Designing a minibinder against COP9 signalosome complex subunit 2

The target was COP9 signalosome complex subunit 2 from Rhabditida.

Target sequence: MDLLQHFYETTLDALKDAKNERLWFKTNTKLGKLFFDLHEFGKLEKIVKQLKFSCKNEMGEEDQRKGTQLLEIYALEIQMYTEQKNNKALKSVYELATQAIHTKSAIPHPLILGTIRGNF

Starting binder sequence: LREIIREAKRLRRRTKDSEVRDYADIAIEFFEMALERGLERDPSVRKAARIARIFIRRYLARLN

All structures and scored effects below were computed predictions, and none was confirmed by experiment.

The first design carried R37A+R62D. Binder Arg37, on helix 2, had hydrogen bonded to the backbone of target Ala18, while Arg62, on helix 3, had no lasting partner. The predicted effect was negative, leaving the starting binder as the incumbent. Neither new residue engaged the target. The lost hydrogen bond was a plausible cause, although the shift in charge may also have mattered.

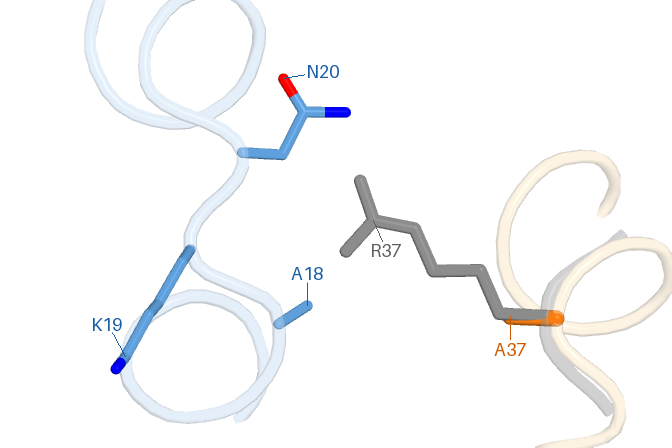
R37A beside target Ala18, Lys19 and Asn20, with the old side chain gray, the new one orange and target residues blue. In every panel, a dashed line is a polar contact in that particular model; the description keeps to bonds found in a majority of the models.

In F30A+R37G, binder Arg37 was replaced along with Phe30, whose ring had reached from helix 2 to target Thr11, Ala14, Leu15 and Leu23. Computed binding went down. The binder could not be placed reliably, so its new contacts were unknown. Alanine probably left this largely nonpolar patch uncovered, and glycine tends to loosen a helix.

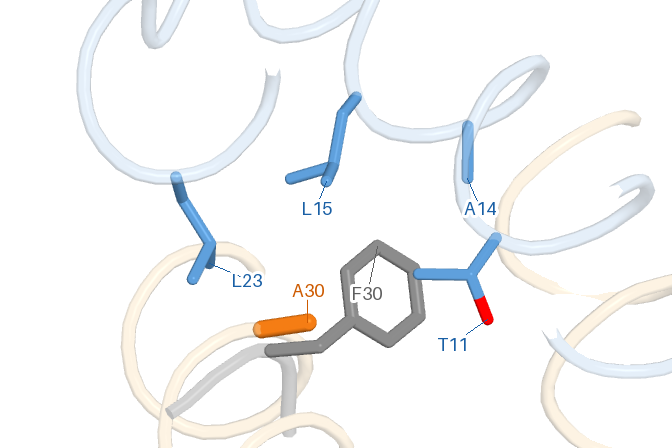
F30A with target Thr11, Ala14, Leu15 and Leu23.

Next came Y23F+I56L. Binder Tyr23, on helix 2, had rested against target Leu4 and Phe7, whereas Ile56, on helix 3, made no regular contact. This design was far superior by the score and became the incumbent, carrying both mutations forward. Phe23 kept the same neighbors and showed a backbone hydrogen bond to target Tyr8, while binder Ile51 now reached target Leu3. Removing a hydroxyl from hydrophobic surroundings may have helped, but its effect could not be separated from that of I56L.

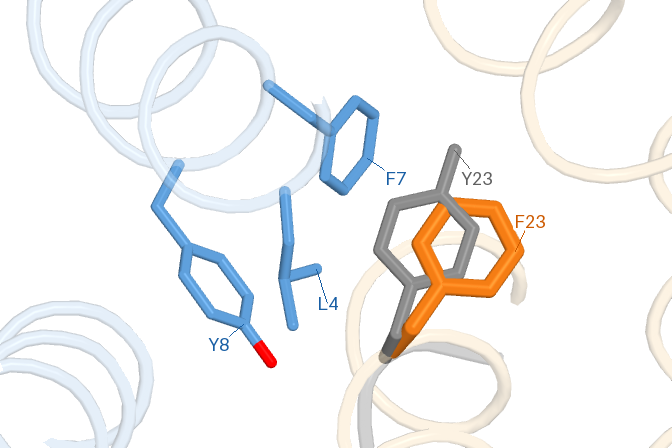
Y23F with target Leu4, Phe7 and Tyr8.

F30N+F31W altered adjacent rings on binder helix 2. Phe30 had covered the patch around target Leu15, and Phe31 had touched target Phe7. The pair was predicted to destabilize the complex greatly, and no dependable arrangement of the chains emerged. Polar asparagine was probably a poor match for the patch, and the larger tryptophan may have added crowding.

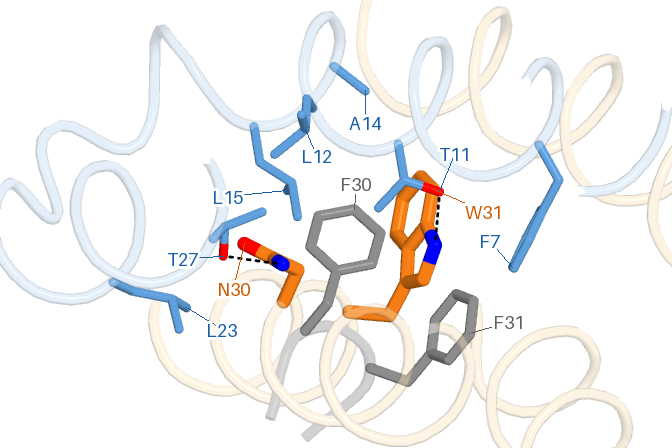
F30N+F31W with target residues including Phe7, Thr11, Leu15 and Leu23.

S18G+K47A shortened binder Ser18, which had grazed target Lys33 from helix 2, and binder Lys47, which had leaned on target Thr10 from helix 3. Computed binding was essentially unchanged, and the incumbent stayed. Gly18 had no persistent contact and Ala47 only brushed Thr10, suggesting that both original side chains were peripheral.

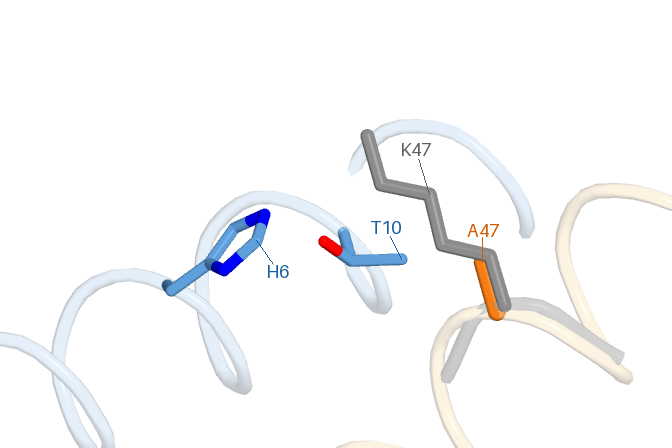
K47A near target His6 and Thr10.

E29M+F30L changed binder Phe30 together with its helix 2 neighbor Glu29, which had formed salt bridges with target Arg22 and Lys26 and touched target Leu23. The design scored about level with the incumbent and was not adopted. Met29 lay against those same residues without pairing charges, and Leu30 reached only target Thr11 and Leu23. Binder Ile26 also met target Leu23, and the hydrogen bond from binder Arg37 moved to the backbone of target Lys19. New nonpolar packing may have offset the losses.

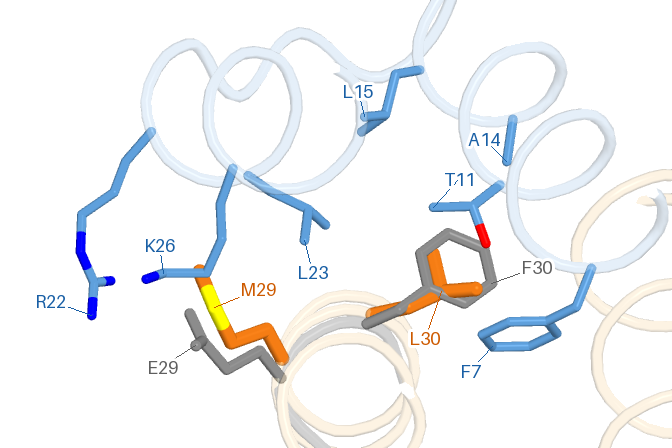
E29M+F30L with target residues including Thr11, Arg22, Leu23 and Lys26.

With A27L+E29Y, larger side chains replaced binder Ala27, which sat on helix 2 against target Phe7, and the salt-bridging Glu29. The result was predicted to bind much worse. Its placement was too uncertain for contacts to be read. Leucine may not have fitted beside the target ring, and tyrosine offered no charge to complement target Arg22 and Lys26.

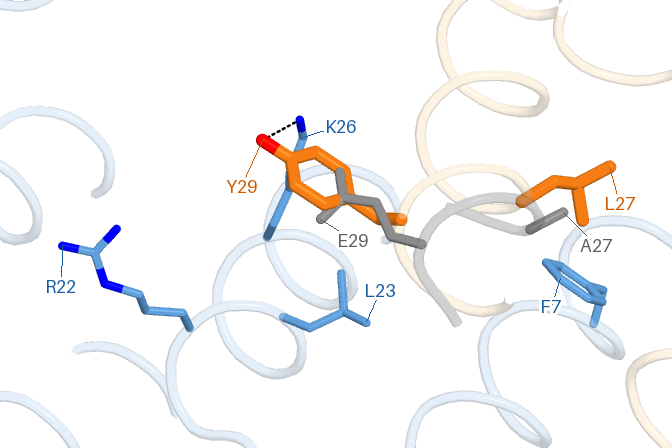
A27L+E29Y with target Phe7, Arg22, Leu23 and Lys26.

On binder helix 3, A48L+I54M replaced Ala48, which had contacted target Phe7 and Thr10, and Ile54, which had contacted target Leu3. The predicted effect was neutral, so neither mutation was kept. Leu48 additionally reached target Thr11, but Met54 only skimmed Leu3. Binder Phe31 and Ala52 lost touch with target Phe7, as did binder Ile51 with Leu3, so the added bulk seemed to trade some contacts for others.

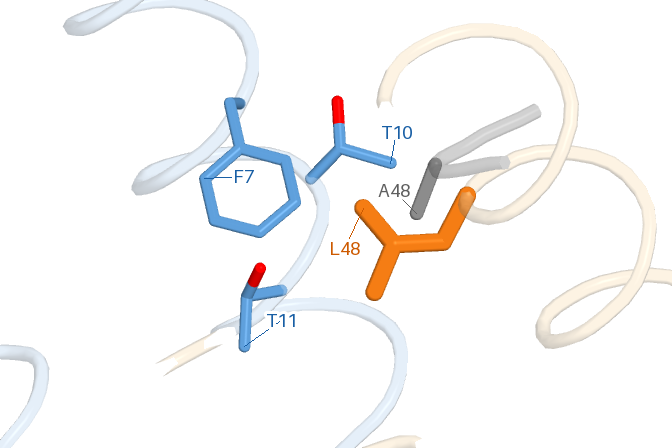
A48L with target Phe7, Thr10 and Thr11.

F23M+F55Y involved binder Phe23, lying on target Leu4 and Phe7, and binder Phe55, lying on target Leu3 and Leu4 from helix 3. Computed binding held steady, and the incumbent remained. Both replacements preserved the earlier contacts, including the backbone hydrogen bond to target Tyr8. Flexible, nonpolar methionine apparently could stand in for the ring at position 23, at least alongside Tyr55.

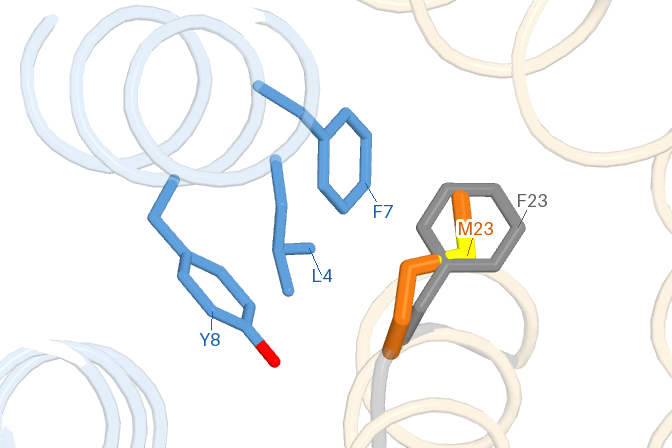
F23M with target Leu4, Phe7 and Tyr8.

F55Y+Y59E repeated the mutation beside target Leu3 and Leu4 and added one at binder Tyr59, a helix 3 residue without a consistent target contact. This design was predicted to bind better and became the incumbent with both mutations. Tyr55 touched the same leucines and Glu59 found no partner, so the contacts did not explain the gain. Neither mutation had been tested alone.

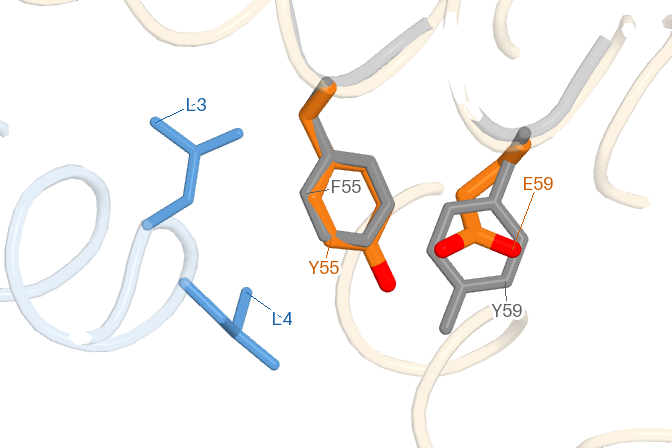
F55Y+Y59E with target Leu3 and Leu4.

A27E+E29D put a charge at binder Ala27, next to target Phe7, and shortened binder Glu29, the partner of target Arg22 and Lys26. Computed binding went down sharply. Glu27 still lay against Phe7, while Asp29 kept the salt bridge to Lys26 but lost the one to Arg22. Pressing a carboxylate against a nonpolar ring was probably costly, and the shorter reach of aspartate may have compounded this.

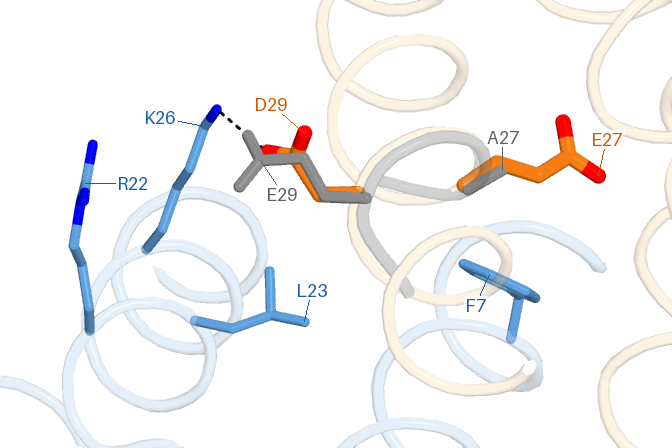
A27E+E29D with target Phe7, Arg22, Leu23 and Lys26.

F23Y+K47R returned tyrosine to the binder position facing target Leu4 and Phe7, and replaced binder Lys47, then touching target His6 and Thr10. It was far inferior by the score. Tyr23 made the same contacts as phenylalanine, Arg47 kept only Thr10, and binder Ala48 parted from target Phe7. Together with Y23F+I56L, this suggested a penalty for burying the hydroxyl, though each comparison included a second mutation.

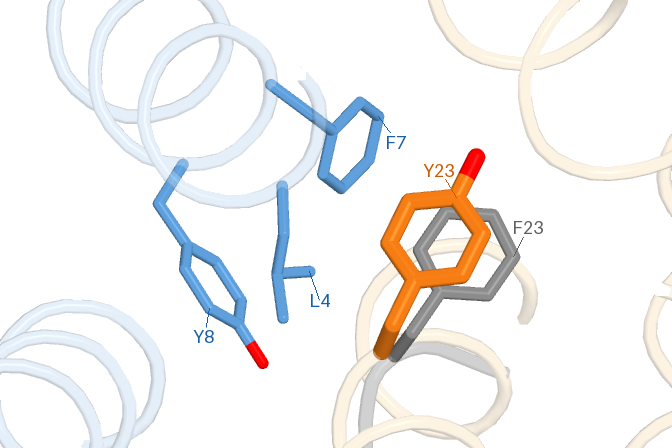
F23Y with target Leu4, Phe7 and Tyr8.

I26M+E29P changed binder Glu29 and also Ile26, which sat on helix 2 among target Phe7, Tyr8, Lys26, Thr27 and Lys30. The mutations were predicted to destabilize the complex. Met26 exchanged target Lys26 for Thr11, and Pro29 touched only target Leu23. The missing salt bridges and proline's tendency to distort a helix were both plausible causes, and the part played by methionine remained unclear.

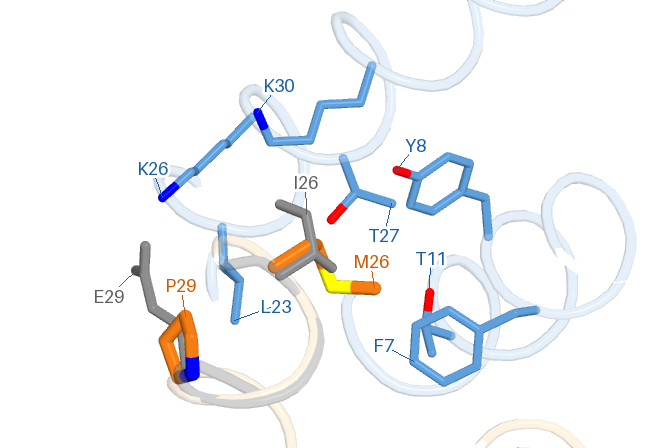
I26M+E29P with target residues including Phe7, Tyr8, Leu23 and Lys26.

In F23H+I51T, polar residues replaced binder Phe23, on target Leu4 and Phe7, and binder Ile51, which had spanned target Leu3, His6, Phe7 and Thr10 from helix 3. The predicted effect was strongly negative. His23 hydrogen bonded to target Tyr8 but left Phe7, and Thr51 retained only His6 and Phe7. Both helices had probably given up useful hydrophobic coverage.

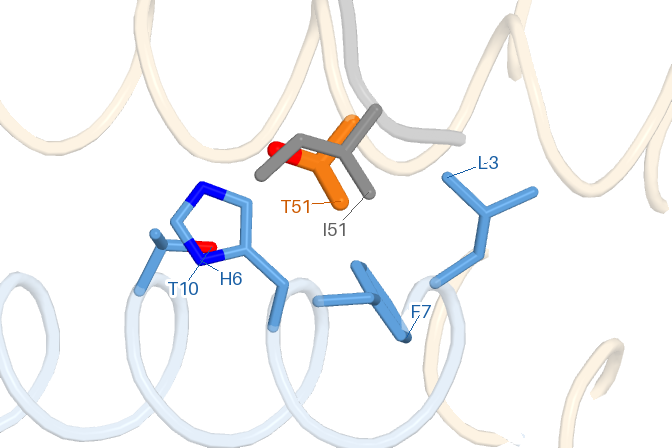
I51T with target Leu3, His6, Phe7 and Thr10.

I26E+F30Y introduced an acid at binder Ile26, between target Phe7 and Lys30, and a hydroxyl on binder Phe30, over the patch around target Leu15. This design was inferior by the score. Glu26 hydrogen bonded to target Thr27 and formed a salt bridge with Lys30, but binder Asp22 lost its own bridge to that lysine. Tyr30 kept the old ring's contacts. The new polar bonds may not have repaid the cost of withdrawing these groups from water.

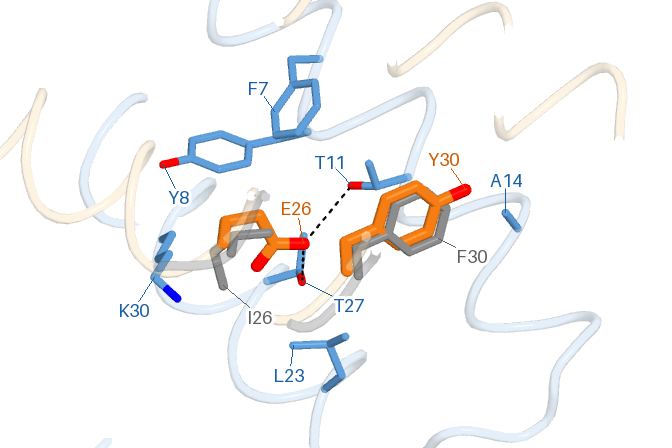
I26E+F30Y with target residues including Phe7, Ala14, Thr27 and Lys30.

I26V+S44Q trimmed the same binder isoleucine and lengthened binder Ser44, which had met target Ala14 from helix 3. Predicted binding was about the same, and the incumbent was retained. Val26 contacted only target Tyr8 and Thr27, while Gln44 stayed on Ala14. Nonpolar character may therefore have mattered more at position 26 than keeping every contact.

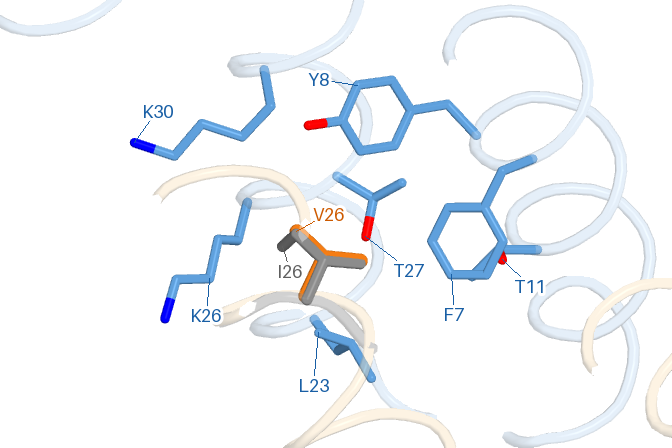
I26V with target residues including Phe7, Tyr8, Thr27 and Lys30.

F23L+R37S replaced the binder ring on target Leu4 and Phe7 and the binder arginine bonded to the backbone of target Ala18. The pair was predicted to bind worse. The new leucine preserved the ring's contacts, but Ser37 did not reach the target, and binder Ile51 lost target Leu3. Every design lacking Arg37 had scored lower, which suggested a useful hydrogen bond without isolating its effect.

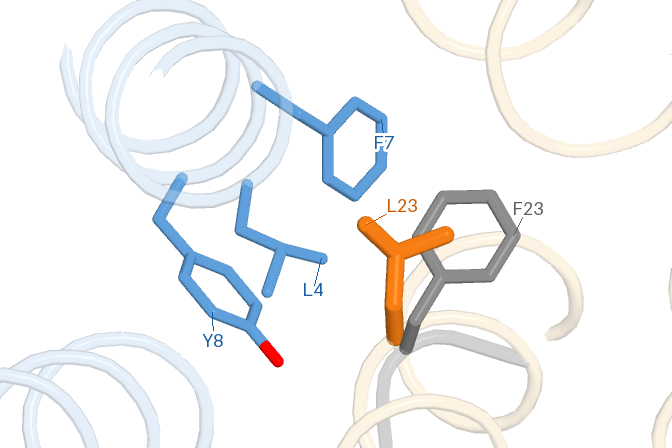
F23L with target Leu4, Phe7 and Tyr8.

A27V+A48R enlarged two binder alanines that bordered target Phe7, with Ala48 also touching target Thr10. Computed binding dropped steeply. Val27 remained on Phe7, whereas Arg48 left it and hydrogen bonded to the backbone of Thr10. Binder Phe30, Ser44 and Lys47 lost contact with target Leu23, Ala14 and Thr10, respectively. Since leucine had been tolerated at position 48, arginine's charge and length, or crowding by valine, seemed likelier causes than any strict need for alanine there.

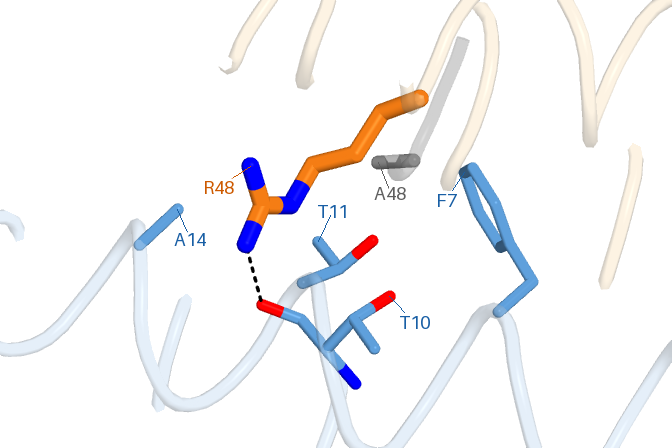
A48R with target Phe7, Thr10, Thr11 and Ala14.

The best design overall carried Y23F+F55Y+I56L+Y59E. It was predicted to bind far better than the starting binder, and its interface was modelled with confidence.

Final binder sequence: LREIIREAKRLRRRTKDSEVRDFADIAIEFFEMALERGLERDPSVRKAARIARIYLRRELARLN

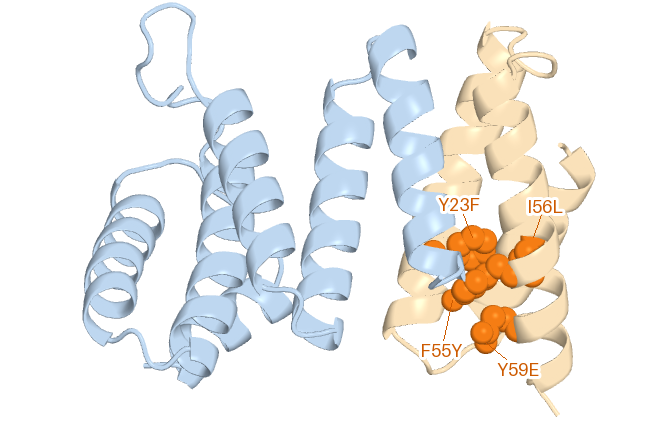
The final complex, with the target pale blue, the binder pale orange and side chains that differ from the start as orange spheres.

The predictions favored a binder that enclosed target Phe7 and the nearby Leu3 and Leu4 in a hydrophobic surface. On the binder, this meant phenylalanine or perhaps methionine at position 23, isoleucine or valine at 26, a small alanine at 27, isoleucine at 51 and aromatic rings at 31 and 55. Alanine or leucine suited position 48, and phenylalanine or leucine at 30 covered target Thr11 and Leu23. Around this core, the favored design paired binder Asp22 with target Lys30 and Lys33, binder Arg37 with the backbone of target Ala18, and binder Glu29 with target Arg22 and Lys26, although methionine was tolerated at 29.

Because the mutations came in pairs, preferences at single positions remained inferences. Binder positions 18 and 44 appeared permissive. The predictions disfavored designs with polar or charged groups at 23, 26, 27, 30, 48 or 51, anything larger than alanine at 27, proline at 29, or a short side chain in place of Arg37.